Student: The target is an HU family DNA-binding protein from Planctomycetota.

Target sequence: MNKRDLVERVSADLGGPRQGAEKAVKAVIESILDGLERDGAVTIAGFGTFERKERAARVGRNPRTGEAIEIPASSTVGFRPAAALKRTAVEA

Starting binder: MSKEEFKREVDAVNDGYVKERQAEVDFYEAMLPGDPIVDDKKSFLMGWKGLRILLHEIIDEIWDS

The predicted pose of the binder on its target:
């Protein structure tokens, strides 16, 4: 997935340029989530990669009580920025 | 509305999603400190913070085309 794909998705959802900010953000979000669902990872050129990660069931500890707690297996999402994004986002 | 006004509206909407991702980080840091899931949530939050840059580039492309 690249910037052109995202531009096309946002344009289609807006029905033209200059419609709803919420629709624009939602279109980008849904494009990323759709790619994660379909491919398990989404790489946006010049920005970075969102990846599905699988975490096994494990035992952790409640930090307040020290009690063992059971952590179920889960699927989560991580992100790895591209080098170009790291330069732009250094001050953030 | 102007392009700059639209960017500000988009930033405001995206900040809401960033706030949700921050809340997830705060929750897992408190409940499962040191667990790999905390690192996943932190990196995901970073991705959402970076989306402002991406969204502005997309808006520039649409507005200028």
């Amino acid at each position: 997935m690249n910037k052109r794909d995202l531009v096309e998705r946002v344009s289609a959802d807006l029905g033209g340029p200059r419609q709803g900010a919420e629709k624009a953000v939602k279109a980008v979000i849904e494009s990323i989530l759709d790619g994660l669902e379909r491919d398990g990872a989404v790489t946006i050129a010049g920005f970075g990669t969102f990846e599905r990660k699988e975490r096994a069931a494990r035992v952790g500890r409640n930090p307040r009580t020290g009690e063992a707690i059971e952590i179920p297996a889960s699927s989560t999402v991580g992100f790895r920025p591209a080098a170009a994004l790291k330069r732009t986002a250094v001050e953030a | 509305m102007s392009k700059e006004e639209f960017k500000r509206e988009v930033d405001a909407v995206n900040d809401g999603y960033v706030k949700e991702r921050q809340a997830e980080v705060d929750f897992y840091e408190a409940m499962l400190p040191g667990d790999p899931i905390v690192d996943d949530k932190k990196s995901f939050l970073m991705g959402w913070k970076g989306l402002r840059i991406l969204l502005h580039e997309i808006i520039d492309e649409i507005w200028d085309s």

Tutor: Every structure and outcome here comes from computational prediction, with nothing measured in an assay.

Student: Is the binder with Met31Pro and Trp63Phe stronger than the starting design?

Tutor: No, it is predicted to be equivalent, so the starting design stays. Binder position 31 only grazes the target before and after. Phe63 gives up the tryptophan's contact with target Arg18, apparently at little cost.

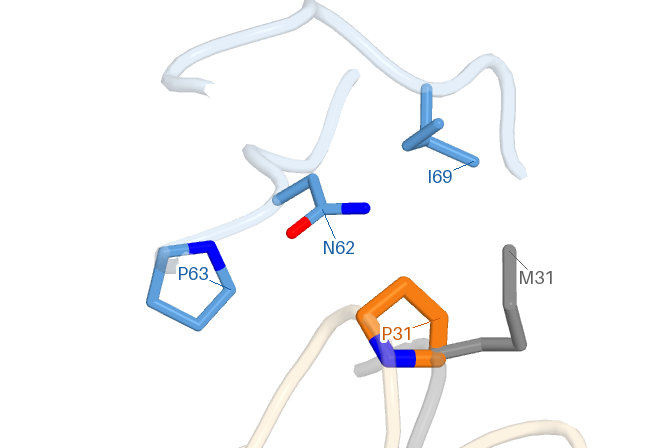
Met31Pro near target Asn62, Pro63 and Ile69, with the old side chain gray, the new one orange and target residues blue. These views use one predicted model apiece and draw its polar contacts as dashes; the description keeps to bonds found in a majority of the models.

Student: Which binds more strongly, the starting design or a Ser43Met, Gly47Lys variant?

Tutor: The starting design, by a wide predicted margin. Binder Ser43 hydrogen-bonds to the backbone of target Phe79, and binder Gly47 lies near target Phe47, Phe50 and Phe79. The variant cannot be placed reliably. Long side chains, one charged, may crowd this aromatic surface.

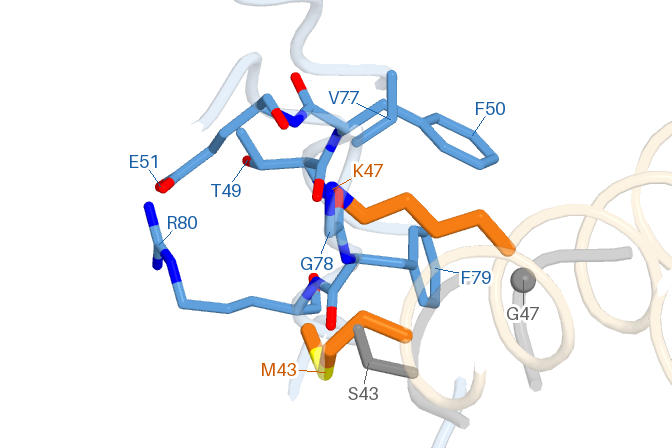
Ser43Met and Gly47Lys overlaid on the earlier pose, near target Phe50, Val77 and Phe79.

Student: What do Met46Leu and Trp48Phe do to affinity?

Tutor: They raise predicted affinity greatly, making this the best design so far. Leu46 still meets target Pro81, Phe48 still meets target Ile29, and binder Asp40 gains a hydrogen bond to target Thr76. The more compact hydrophobic residues may seat the second helix better, but neither can be credited alone.

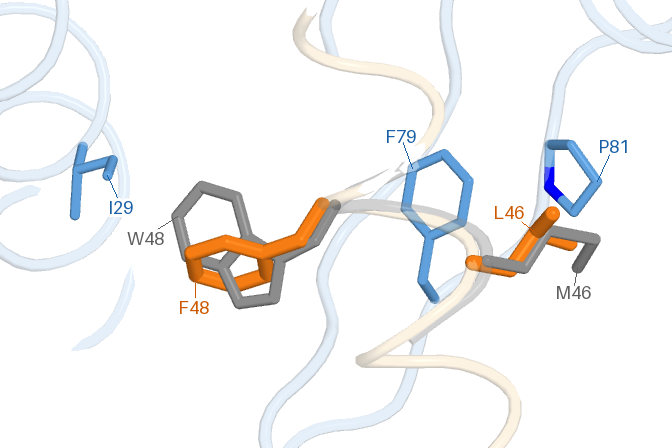
Met46Leu and Trp48Phe with target Ile29, Phe79 and Pro81.

Student: What do Lys19Ala and Leu55Met do to the interaction?

Tutor: Nothing notable in the prediction, so neither is kept. Binder position 19 has no lasting target contact. Met55 reaches target Ala24 as well as Val25 and Val28, without evident benefit here.

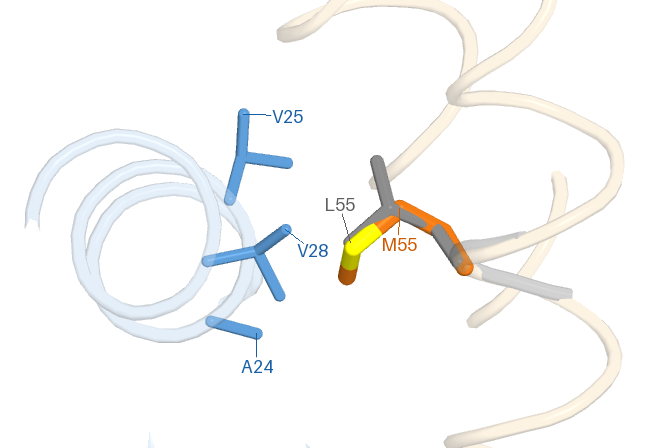
Leu55Met with target Ala24, Val25 and Val28.

Student: Are Tyr17Gly and Phe44Leu harmful or helpful?

Tutor: Very harmful, the prediction says. Gly17 loses the tyrosine's contacts with target Val25 and Ile29, while Leu44 keeps target Phe50 but loses Val77. Both remove hydrophobic surface, and glycine may also destabilize the first helix.

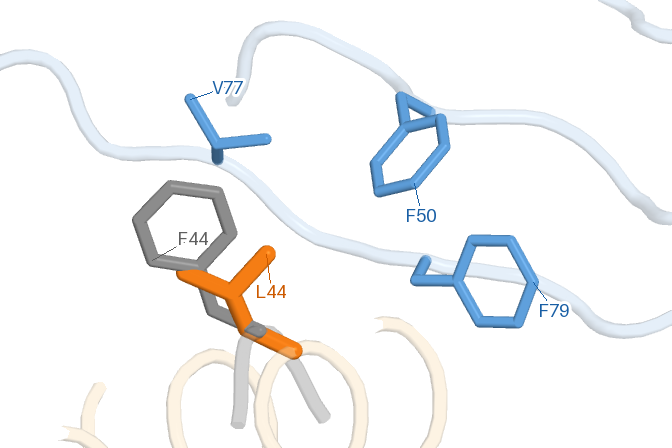
Phe44Leu with target Phe50, Val77 and Phe79.

Student: With Asp40Glu and Ile53Lys, would binding suffer?

Tutor: Yes, predicted binding suffers badly. Glu40 retains the salt bridge to target Arg55 and hydrogen bond to Thr76, but no longer nestles against Lys53 and Thr76. Binder Lys53 loses the isoleucine's contact with target Thr88. Keeping the polar bonds seems insufficient when the surrounding fit worsens.

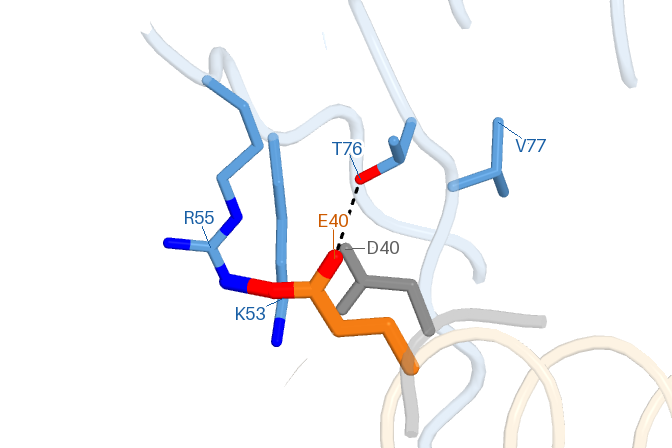
Asp40Glu with target Lys53, Arg55 and Thr76.

Student: Is the Leu32Phe, Ile58His variant stronger than the best design so far?

Tutor: No, it is predicted to be weaker. In the binder's loop, Phe32 keeps target Ile71 but loses Ile69. His58 loses the isoleucine's hold on target Leu6, Val7 and Val10, a greasy patch that probably suits a polar ring poorly.

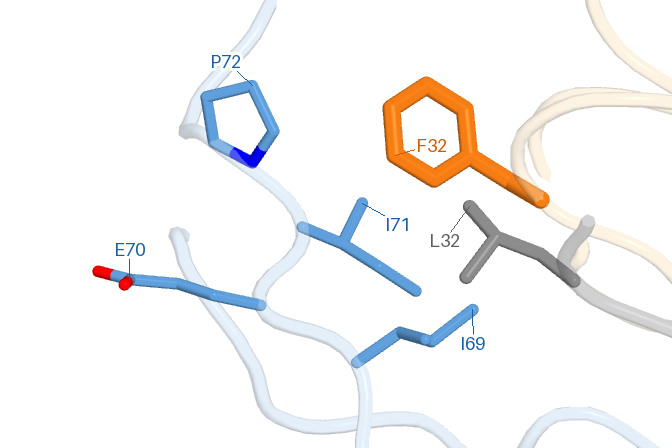
Leu32Phe with target Ile69, Ile71 and Pro72.

Student: How does Phe6Leu with Ile58Val rank against the best design so far?

Tutor: The best design so far is expected to bind more strongly. Binder Leu6 keeps target Ala21 but loses Gly20, and binder Val58 falls short of target Leu6. Both remain hydrophobic, so shorter reach may be the problem.

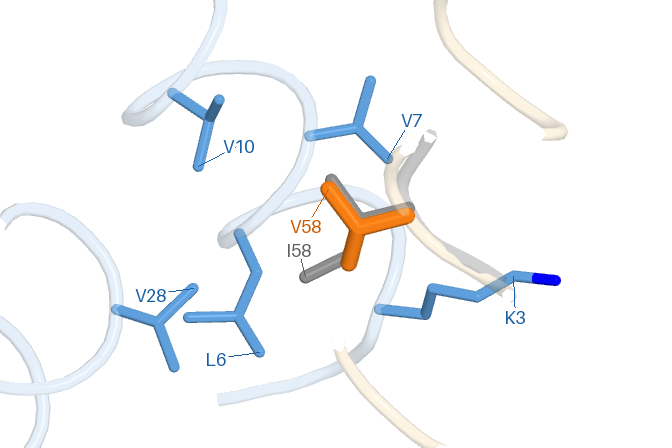
Ile58Val with target Leu6, Val7 and Val10.

Student: What happens to affinity with Phe6Ser and Ala30Leu?

Tutor: Predicted affinity drops sharply, and no dependable binding arrangement emerges. Serine removes the ring that lay against target Gly20 and Ala21, while leucine adds bulk where binder Ala30 brushed target Pro63. Either could be responsible.

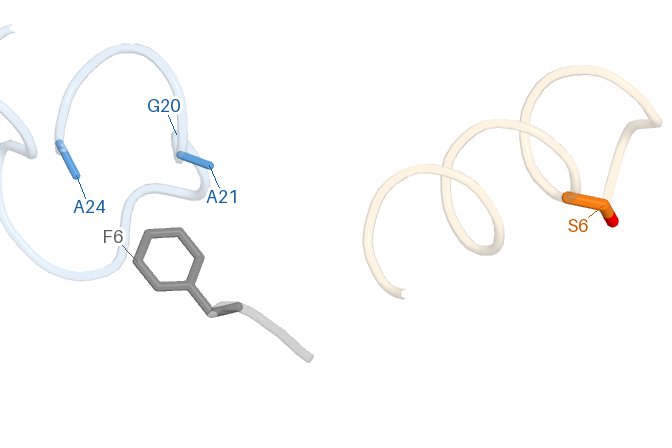
Phe6Ser overlaid on the earlier pose, near target Gly20, Ala21 and Ala24.

Student: What do Val38Thr and Leu55Met do to the interaction?

Tutor: They tighten the modelled interaction, and both join the best design so far. Met55 again adds target Ala24, while binder position 38 stays clear of the target. Elsewhere, binder Phe27 and Ala30 settle against target Pro63, and binder Met31 forms a backbone-to-backbone hydrogen bond with target Arg61. Leu55Met gave no gain alongside Lys19Ala, so Thr38 may help indirectly, though no variant isolates it.

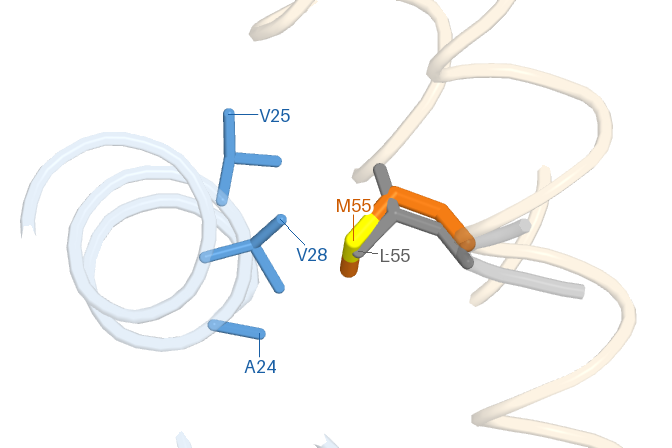
Leu55Met with target Ala24, Val25 and Val28.

Student: Do Leu46Met and Met55Leu help or harm the complex?

Tutor: They harm the predicted complex. Restoring these starting residues costs position 46 its contact with target Phe79, and position 55 its contact with target Ala24. The new contacts with target Arg61 and Pro63 also go, so Thr38 apparently cannot secure them by itself.

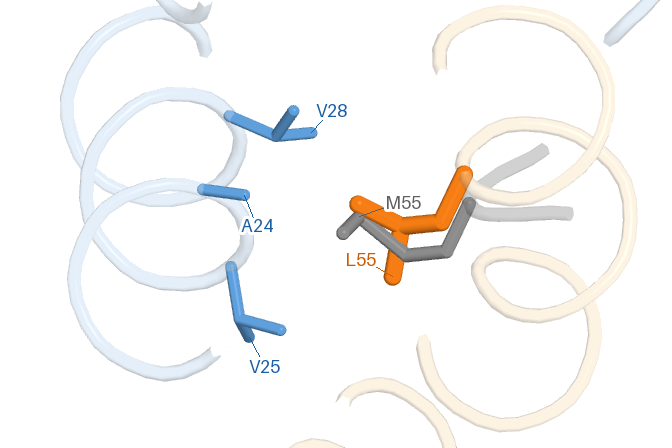
Met55Leu with target Ala24, Val25 and Val28.

Student: Would binding suffer with Ser43Thr and Gly50Ser?

Tutor: Yes, severely, according to the prediction. Thr43 keeps the hydrogen bond to target Phe79, and Ser50 makes closer contact with target Phe47 and Leu85, but contacts with target Arg61 and Pro63 are lost. Even a little extra bulk on this helix face may shift the binder.

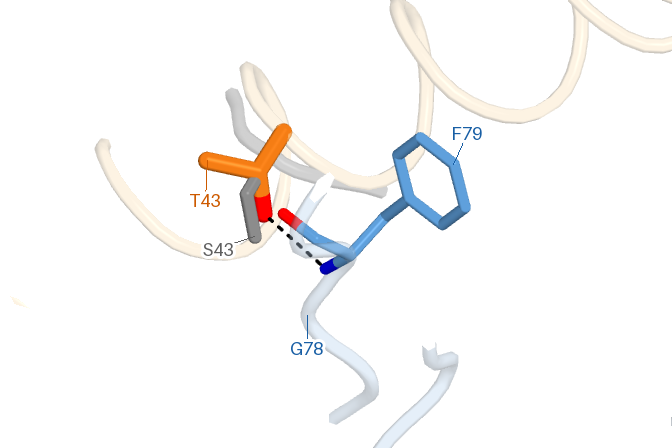
Ser43Thr with target Gly78 and Phe79.

Student: Is the Asp40Gln, Leu51Asp variant a stronger binder?

Tutor: No, it is predicted to be far weaker, with no trustworthy placement. Gln40 lacks the charge that paired with target Arg55. Asp51 introduces a charge where leucine met target Ile29 and Phe47, and burying it there would probably be costly.

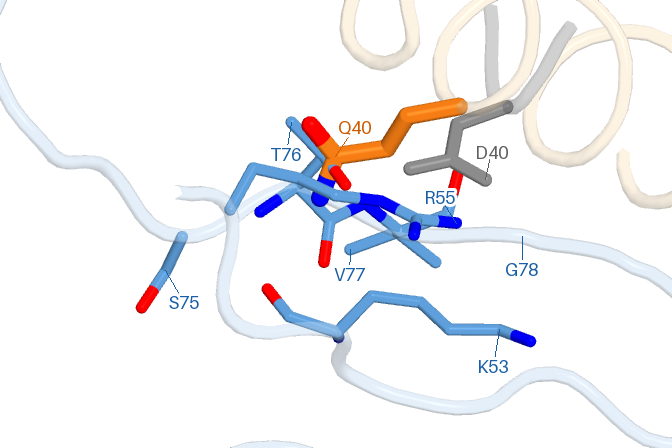
Asp40Gln overlaid on the earlier pose, near target Lys53, Arg55 and Thr76.

Student: Which ranks higher, Met31Ser with Asp35Gly or the best design so far?

Tutor: The best design so far is predicted to bind much more strongly, and the variant's position is uncertain. Serine is likely too small to replace Met31 against target Pro63, Ile69 and Ile71, and glycine cannot supply Asp35's salt bridge to target Arg58.

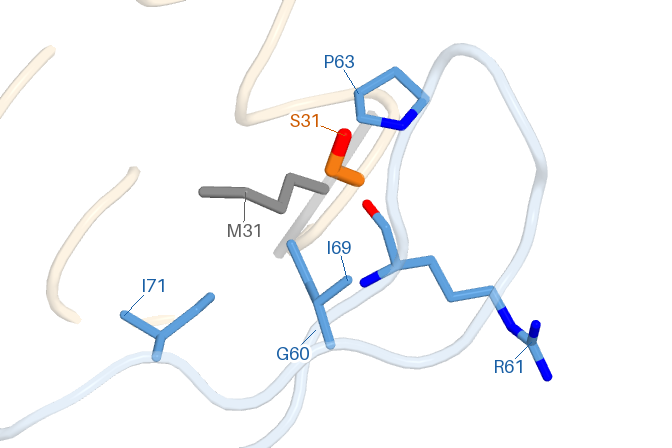
Met31Ser overlaid on the earlier pose, near target Arg61, Pro63, Ile69 and Ile71.

Student: How do Phe27Trp and Phe48Tyr affect affinity?

Tutor: Predicted affinity holds steady, and neither is kept. Trp27 still rests on target Pro63, and Tyr48 on target Ile29. Both sites seem to accept another aromatic ring.

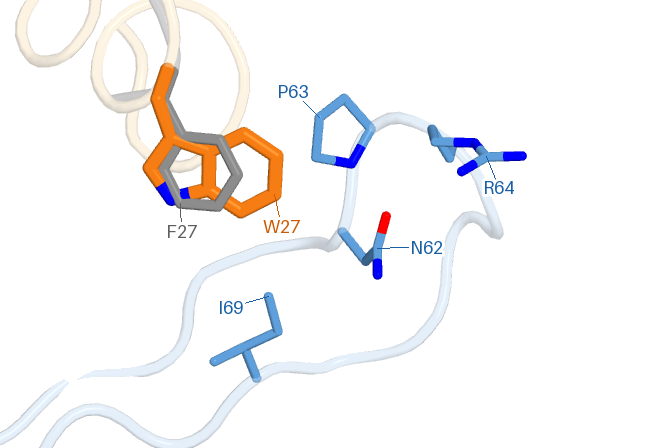
Phe27Trp with target Asn62, Pro63 and Ile69.

Student: What do Phe6Val and Glu61Arg do to the interaction?

Tutor: The modelled interaction holds, and the best design so far stands. Val6 loses target Gln19, Gly20 and Ala21. Binder Arg61 keeps target Val7 and touches target Lys3, despite their like charges. The contacts don't explain this tolerance, but a ring at binder position 6 appears dispensable here.

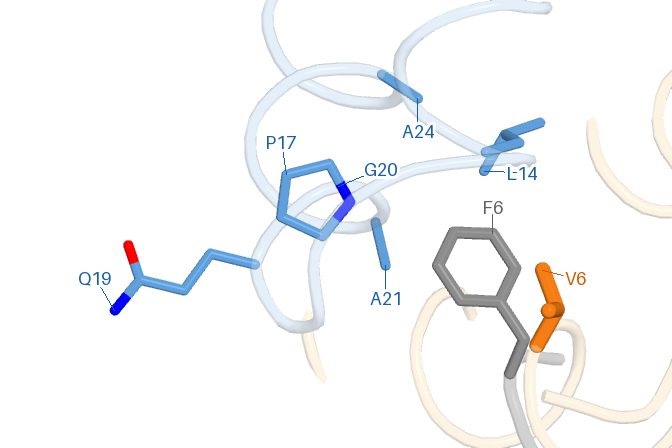
Phe6Val with target Leu14, Gln19, Gly20 and Ala21.

Student: Are Tyr17Leu and Ile37Tyr helpful or harmful?

Tutor: Strongly harmful in the prediction. Tyr37 adds hydrogen bonds to target Ser74 and the Pro72 backbone, but Leu17 only skims target Val25 and Ile29, and binder Leu51 loses target Phe47. The new bonds may not repay the lost hydrophobic contact.

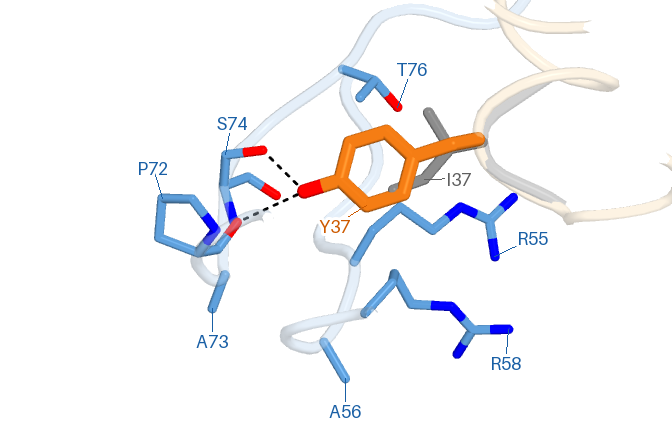
Ile37Tyr with target Arg55, Arg58, Pro72, Ser74 and Thr76.

Student: If Met31Asp and Ser43Ala are made, does binding suffer?

Tutor: Yes, predicted binding falls steeply. Asp31 loses the backbone bond to target Arg61 and most of methionine's hydrophobic contact. Ala43 still touches target Phe79 but has no hydroxyl to bond with its backbone. Proline was tolerated at binder position 31 earlier, perhaps because that site was then hardly engaged.

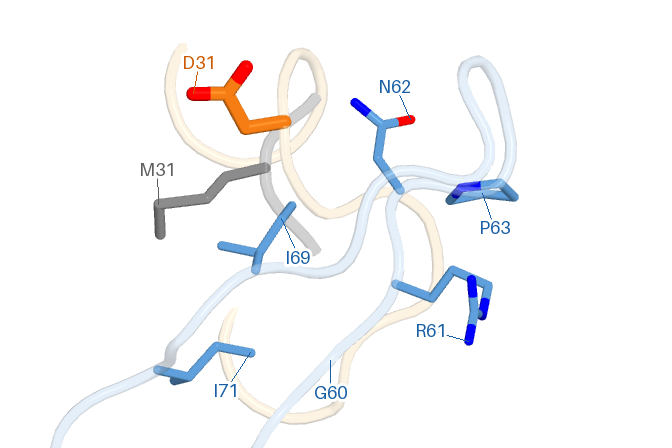
Met31Asp with target Arg61, Pro63, Ile69 and Ile71.

Student: Is the Met1Phe, Phe48Leu variant a stronger binder?

Tutor: No, it is predicted to be weaker. Phe1 gives the binder's tip new contacts with target Gly16 and Pro17, but Leu48 loses target Ile29, which all the aromatic residues tried there reached. That loss may outweigh the gain.

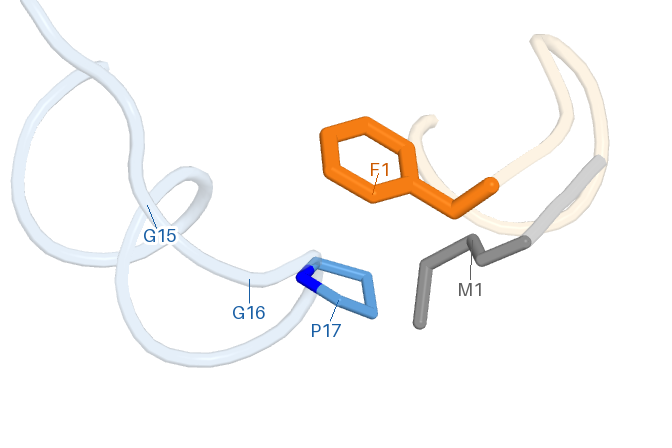
Met1Phe with target Gly15, Gly16 and Pro17.

Student: Which design is best overall?

Tutor: The one carrying Val38Thr, Met46Leu, Trp48Phe and Leu55Met. Its interface is confidently modelled, and it is predicted to bind far better than the start.

Final binder: MSKEEFKREVDAVNDGYVKERQAEVDFYEAMLPGDPITDDKKSFLLGFKGLRILMHEIIDEIWDS

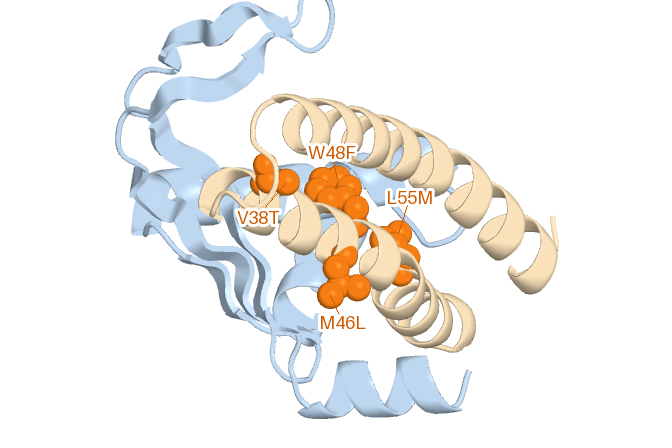
The whole final complex, with the target pale blue, the binder pale orange and side chains that differ from the start as orange spheres.

Student: What does this target want from a binder?

Tutor: Since replacements came in pairs, preferences at single positions are inferences. The predictions favor broad hydrophobic coverage: binder Tyr17, an aromatic residue at 48, Leu51 and Met55 over the target helix bearing Val25 and Ile29, and Ile58 against target Leu6 and Val7. They also favor binder Phe44 against target Phe50, Leu46 against Phe79 and Pro81, Ile53 against Thr88, and Met31 against Pro63, Ile69 and Ile71.

For polar contacts, they favor short side chains: binder Asp35 and Asp40 opposite target Arg58 and Arg55, and Ser43 at the backbone of target Phe79. They favor keeping glycine at binder positions 47 and 50, and avoiding charges on hydrophobic patches, smaller residues at 17 or 58, and new peripheral contacts that come at the expense of the hydrophobic center.